# Designing a minibinder against a PLD phosphodiesterase domain-containing protein

The target is a PLD phosphodiesterase domain-containing protein.

Target sequence: MKRIVLFLFMACPFSLFAQEKRDAPFKGAKRIIVNYNISGDSLYTFLAKSLLNEGYVIKAKDRELGTVTTEPKHIKFIDYRINVRVDGSEVVFTGSANSGMGLNMGGFTHDSQWMDVEYRSKADLRRNAFDDIVRFVESTQPVKIEYSK

Starting binder: SPEERERNERQLREILAALSDQDLERIRAKIRRGIARGEQLENGEAYPLDEIPDPLPEESIPFAVDFLRFLFLPNGIPIAPEVARGLLRVLFRQ

Structure prediction before any mutation:
Amino acid sequence: MKRIVLFLFMACPFSLFAQEKRDAPFKGAKRIIVNYNISGDSLYTFLAKSLLNEGYVIKAKDRELGTVTTEPKHIKFIDYRINVRVDGSEVVFTGSANSGMGLNMGGFTHDSQWMDVEYRSKADLRRNAFDDIVRFVESTQPVKIEYSK
Amino acid sequence: SPEERERNERQLREILAALSDQDLERIRAKIRRGIARGEQLENGEAYPLDEIPDPLPEESIPFAVDFLRFLFLPNGIPIAPEVARGLLRVLFRQ
Repeated sequence: MKRIVLFLFMACPFSLFAQEKRDAPFKGAKRIIVNYNISGDSLYTFLAKSLLNEGYVIKAKDRELGTVTTEPKHIKFIDYRINVRVDGSEVVFTGSANSGMGLNMGGFTHDSQWMDVEYRSKADLRRNAFDDIVRFVESTQPVKIEYSK
Repeated sequence: SPEERERNERQLREILAALSDQDLERIRAKIRRGIARGEQLENGEAYPLDEIPDPLPEESIPFAVDFLRFLFLPNGIPIAPEVARGLLRVLFRQ
């Protein structure tokens, strides 16, 4: 019966697994999803000021899109930056990390390579950046923190 | 295991063959700068950049390993800690 094959394709929506939220960090998590008691412009302004108070430098802001991006902050051999997206009372934090150097291997020059900040083992420097972003988030009095890929 | 050791030695040789002398010196300089900032220690004091020993201080080795492992990821080259230690032996006469 050809209908059995079609049923298997419809029963496997891979996008649902990629957006599963958990209330504790897990291997491969990149998104820190935070809910607050305030929203909109008040929340946006509060987070921008919170970033400044914690010593981050703002690189770019777009209030219409609800976004803030920091300049790189140096931590233990690497640099990282925070990307913030505000949507109502929900905020998504992500990060990007960079060694500050590229390598010319096999004839390719990679002067600057940014990688996603991820929750991984403590031996992975991306974890140091992840934990630093979570520490910032915890300082902003969130109502709820969740994590996803 | 003997098989894992041989794979690691082969990967180390391939990496060293692919890196130029300039790349090796850039890696040395980056590691020395991080140690000079005291980044290898939670509460450690920074070293003057021109006084960082060769071989590296023993307390710096785990963080230098972690940095080397991070450094090669964007090039699609995950390396084991043993390979990173092998690179340090070449870079710093460990």

All structures and outcomes below are computed predictions, plausible but not verified by measurement.

## Step 1: E39→L

The binder edit E39→L is predicted to be damaging. In the starting design, this helix 2 glutamate hydrogen-bonds to target H74 and the backbone of target F77, and lies against target K76. The variant cannot be placed reliably on the target. Leucine has neither charge nor hydrogen-bonding groups in its side chain, which probably suits these partners poorly. The starting binder remains the working design.

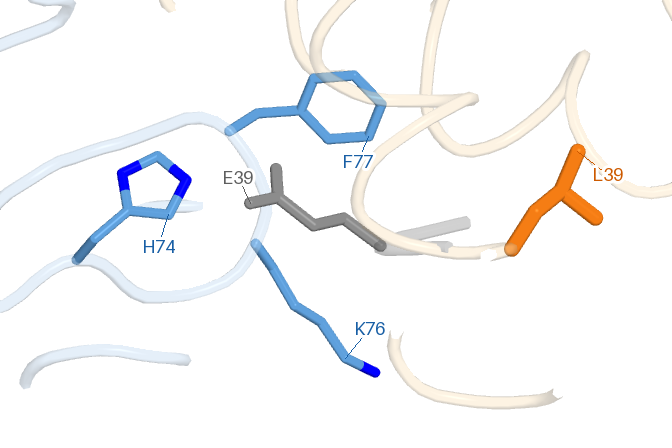
E39→L overlaid on the earlier pose, with the old side chain gray, the new one orange, and target H74, K76 and F77 blue. Each close-up shows one of several predicted models, with close polar atoms joined by dashes; the text goes by what most predictions agree on, which may be fewer bonds.

## Step 2: F67→Q

With F67→Q, computed binding goes down sharply. The phenylalanine, on helix 3, rests against target F77 and L125, whereas the glutamine variant has no well-defined binding position. A flexible amide is likely a poor substitute for an aromatic ring between these hydrophobic neighbors, and F67 stays.

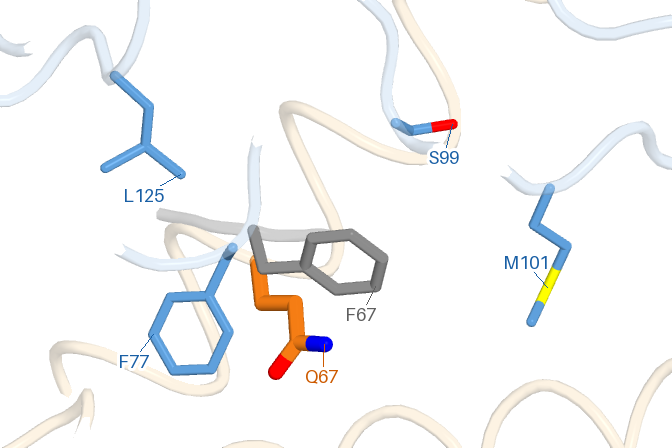
F67→Q beside target F77, S99, M101 and L125.

## Step 3: A18→M/F70→L/L71→A/P74→K

The variant A18→M/F70→L/L71→A/P74→K is expected to be a much weaker binder and is dropped. In the working design, A18 on helix 1 touches target M105. On helix 3, F70 nestles among target I78, A97, N98, S99, M115, L125 and R126, L71 meets target M101 and L103, and P74 meets target Q113 and M115. Shrinking F70 and L71 plausibly leaves gaps, but no dependable complex emerges, and no single edit can be blamed.

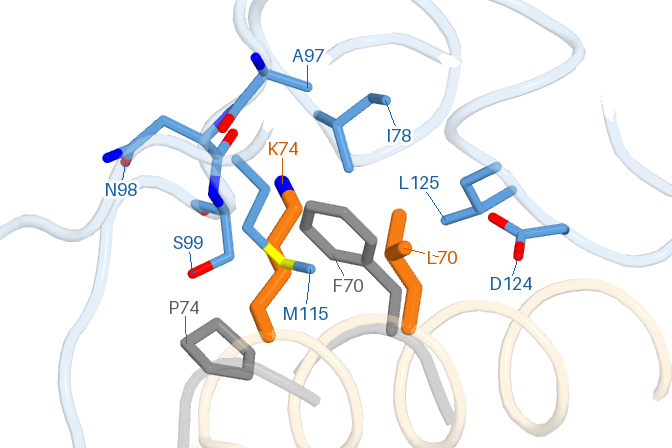
F70→L and P74→K overlaid on the earlier pose, near target I78, N98, S99, M115 and L125.

## Step 4: I15→M/Q40→D/F70→A/L71→R

Together, I15→M/Q40→D/F70→A/L71→R are predicted to be highly deleterious, and none is kept. I15 on helix 1 only grazes target M105, as Q40 on helix 2 does target F77. Removing the F70 ring and putting a charge at hydrophobic position 71 therefore seem the likelier causes, although the edits are not separated and the variant's placement is uncertain.

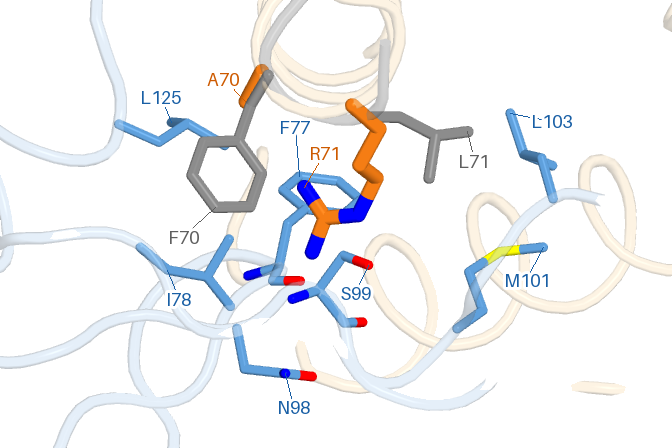
F70→A and L71→R overlaid on the earlier pose, near target I78, N98, M101, L103 and L125.

## Step 5: L71→E

On its own, L71→E sends computed binding far down. The new contacts cannot be assigned with confidence, but leucine's partners, target M101 and L103, are nonpolar. Burying a carboxylate against them would probably strip away its water with little in return. The working design keeps L71.

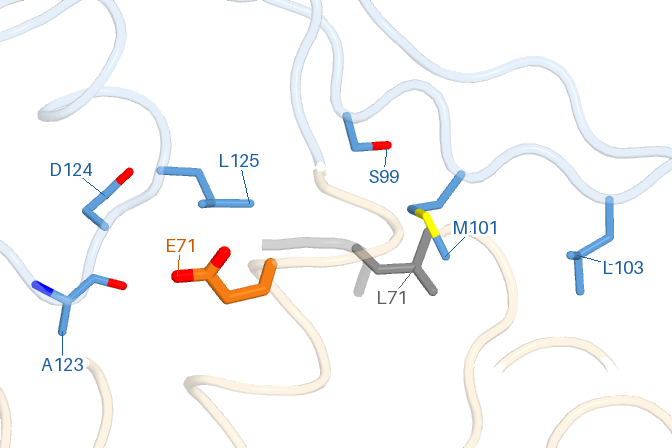
L71→E with target S99, M101, L103 and L125.

## Step 6: D23→Y/R26→G/L71→F/I77→V

The combination D23→Y/R26→G/L71→F/I77→V is predicted to be severely damaging and is discarded. On helix 2, D23 contacts target N104, while R26 lies along target M101 and hydrogen-bonds to the backbone of target G102. Binder loop residue I77 touches target M105. Glycine gives up the arginine side chain, and phenylalanine may be too bulky at 71, but without a credible bound structure the cause stays open.

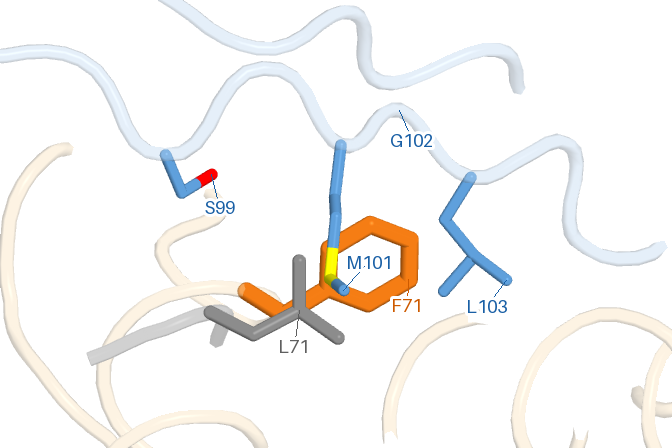
L71→F beside target S99, M101, G102 and L103.

## Step 7: E39→N

E39→N is expected to give a weaker binder, so E39 stays. As with leucine, the variant finds no convincing position on the target. Asparagine can form hydrogen bonds, which suggests that polarity alone is insufficient here. Glutamate's reach toward target F77, its negative charge beside target K76, or both may matter.

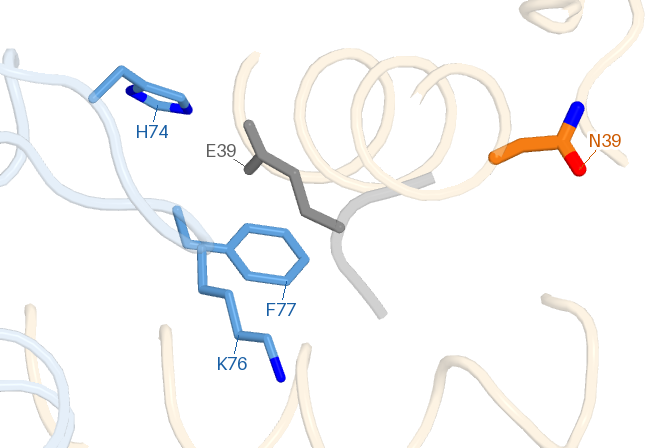
E39→N overlaid on the earlier pose, with target H74, K76 and F77.

## Step 8: R37→A

R37→A is predicted to be neutral. The helix 2 arginine hydrogen-bonds to target H74, while alanine makes no lasting contact. That bond apparently contributes little, as is common when water can satisfy the same groups. The working design is unchanged.

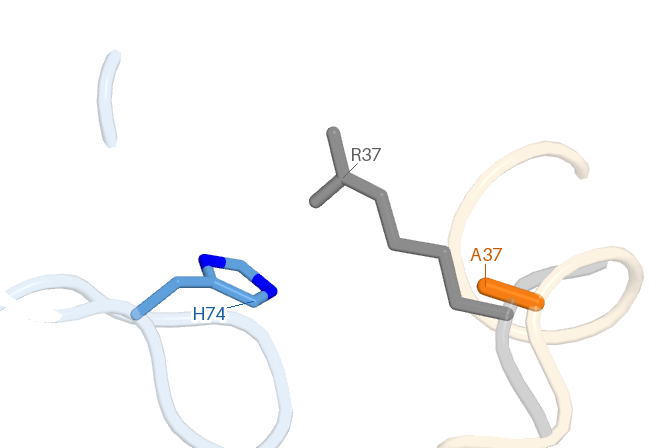
R37→A near target H74.

## Step 9: I15→V/A18→R/F63→E/F67→N

Computed binding goes down steeply with I15→V/A18→R/F63→E/F67→N, and the set is dropped. Binder I15 and A18 sit by target M105, and both helix 3 phenylalanines lean on target F77. The variant's contacts are unresolved. Replacing those rings with polar groups echoes step 2, though the large arginine at 18 could also contribute.

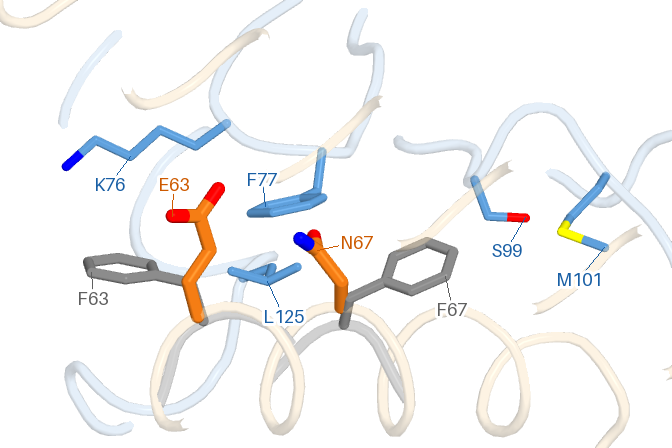
F67→N and F63→E overlaid on the earlier pose, near target K76, F77 and L125.

## Step 10: P74→T

P74→T is predicted to be strongly advantageous. Proline, on helix 3, simply rests against target Q113 and M115. Threonine fits against target N98 and S99, hydrogen-bonds to that serine, and forms a backbone-to-backbone hydrogen bond with target Q113. Nearby, binder N75 gains a hydrogen bond to the backbone of target M101 and contact with target G102. Binder I15 settles against target M105, while I27 loses contact with target M101 and F70 with target M115.

Threonine offers a hydroxyl and a backbone NH, both absent from proline, which probably help it engage this target loop. The variant becomes the working design.

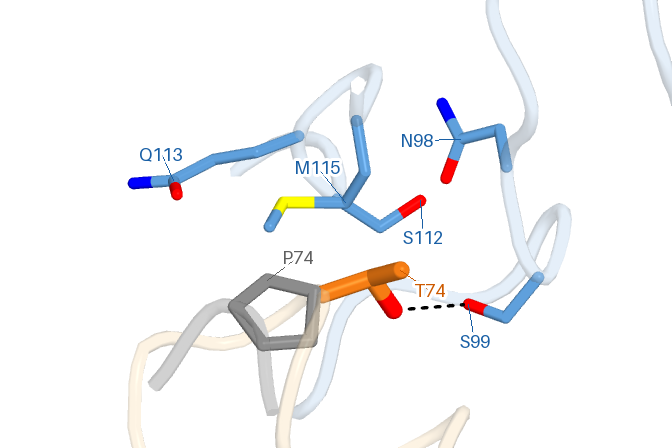
P74→T with target N98, S99, S112, Q113 and M115.

## Step 11: E39→D/D66→N/T74→A/N75→P

Compared with the new working design, E39→D/D66→N/T74→A/N75→P is expected to be a weaker binder and is set aside. The shorter D39 still touches target K76 but loses glutamate's hydrogen bonds. On helix 3, N66 preserves the contacts with target A123 and L125. A74 only brushes the target, and P75 touches target L103 and H110 but lacks asparagine's bonds to the backbone of target M101 and L103. The lost hydrogen bonds plausibly outweigh gains elsewhere, including a backbone bond between binder A18 and target G106, but each edit's share is unknown.

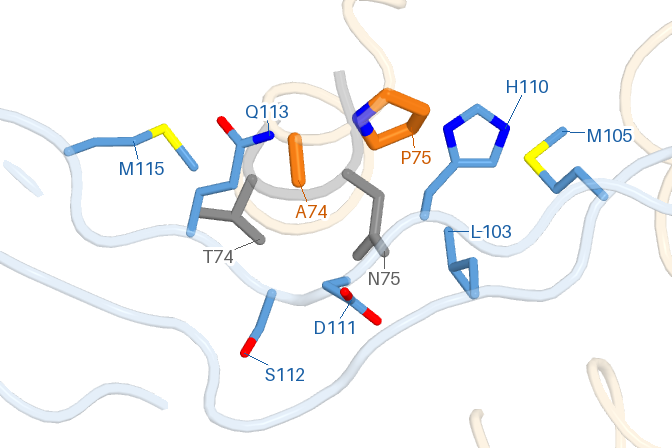
N75→P and T74→A near target L103, H110, S112 and Q113.

## Step 12: D66→A

D66→A is predicted to be tolerated, with no clear gain, and is not carried forward here. Alanine keeps the contact with target L125 and gives up target A123, while binder F70 regains target M115. The charge at 66 appears dispensable.

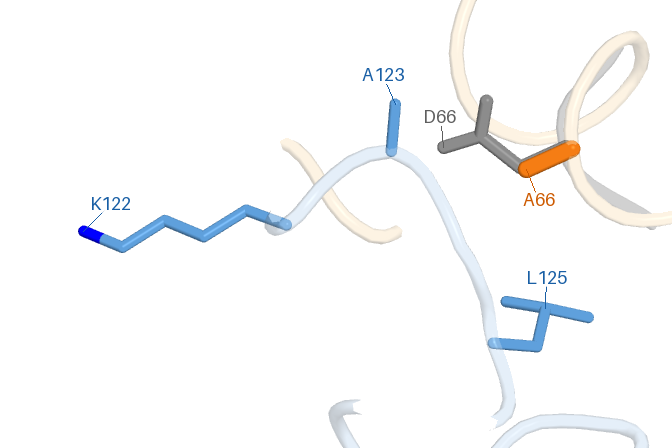
D66→A beside target K122, A123 and L125.

## Step 13: E51→L/F63→G/D66→A/F67→Y

With E51→L/F63→G/D66→A/F67→Y, computed binding goes up, and all four edits join the working design. Y67 keeps the ring against target F77 and L125 and adds a hydrogen bond to the backbone of target S99. G63 nearly loses touch with target F77, A66 still meets target L125, and binder loop position 51 has no stable contact before or after.

Elsewhere, binder T74 gains a hydrogen bond to target S112, while K30 loses its bond to the backbone of target S99 and E39 its bond to target H74. Tyrosine is an appealing explanation, since it adds polarity without sacrificing the ring, but it is never tested alone.

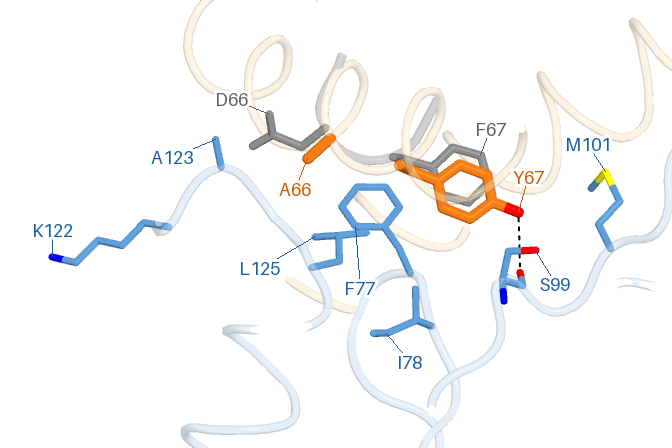
F67→Y and D66→A with target F77, S99, A123 and L125.

## Step 14: A64→V

A64→V leaves computed binding about level and is not adopted. Alanine and valine alike only skim target F77 from helix 3, so the extra bulk seems to find little to grip.

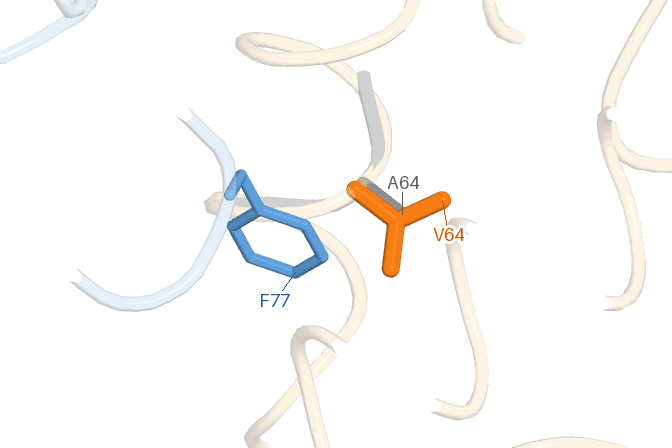
A64→V near target F77.

## Step 15: S60→V

The edit S60→V is predicted to be neutral, and S60 stays. Neither residue makes a persistent target contact from this helix 3 position. Shifts elsewhere, including the return of the bond between binder E39 and target H74, bring no evident benefit.

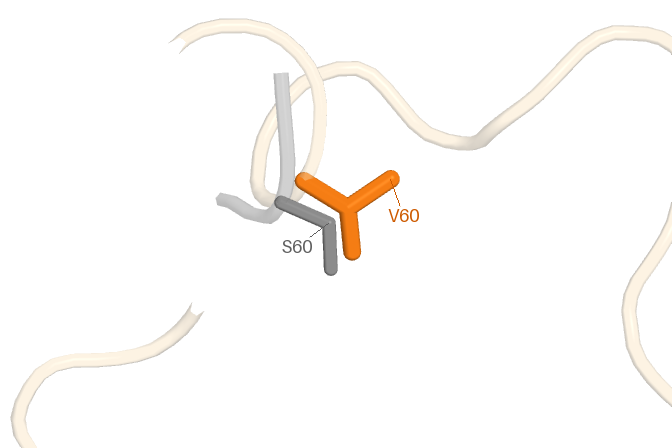
S60→V, with no target residue close enough to draw.

## Step 16: T74→S

T74→S is predicted to be deleterious, so T74 stays. Serine preserves the hydrogen bonds to target S99, S112 and Q113 but loses threonine's snug fit against target S99. Threonine's methyl group therefore seems to matter, perhaps by filling space or steadying the hydroxyl.

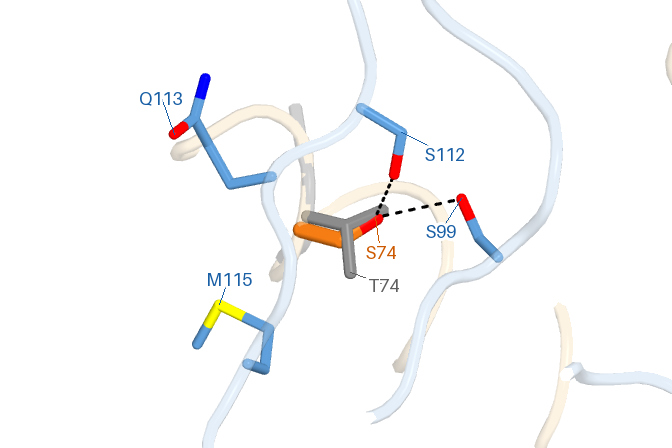
T74→S with target S99, S112, Q113 and M115.

## The resulting design

The best design comes from step 13 and carries E51→L/F63→G/D66→A/F67→Y/P74→T. It is expected to be a much stronger binder than the start, and its interface is modelled with confidence.

Final binder: SPEERERNERQLREILAALSDQDLERIRAKIRRGIARGEQLENGEAYPLDLIPDPLPEESIPGAVAYLRFLFLTNGIPIAPEVARGLLRVLFRQ

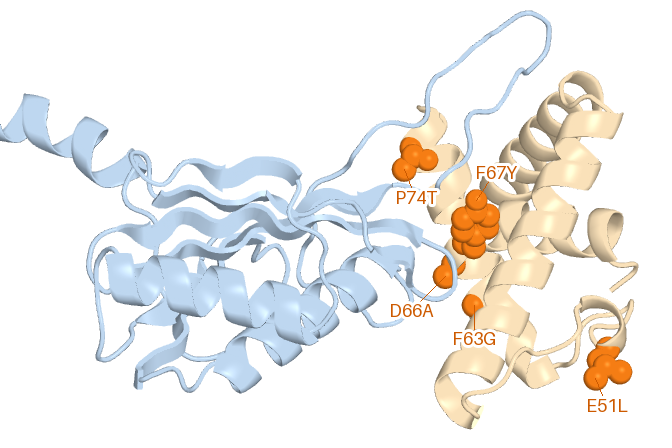
The final complex, with the target pale blue, the binder pale orange, and side chains that differ from the start as orange spheres.

## What this target wants from a binder

The predictions favor a hydrophobic face on helix 3. It presents an aromatic ring at 67 to target F77 and L125, with tyrosine also reaching the backbone of target S99, and leucine at 71 to target M101 and L103. F70 fills the site around target I78 and A97, although it is only edited in combinations. Binder I15, A18, L19, F72 and I77 surround target M105.

The favored polar residues combine hydrogen bonding with a close fit. Threonine at 74 has the clearest support, outperforming both proline and serine. Glutamate at 39 is preferred over leucine or asparagine, at least in the starting design. N75 and R26 hydrogen-bond to the target loop's backbone, though neither is tested alone.

Binder positions 37, 60, 64 and 66 tolerate the edits tried singly, and the best design manages without a ring at 63. The predictions argue against trading the ring at 67 for an amide, placing a charge at 71, or trimming T74, and more tentatively against shrinking F70.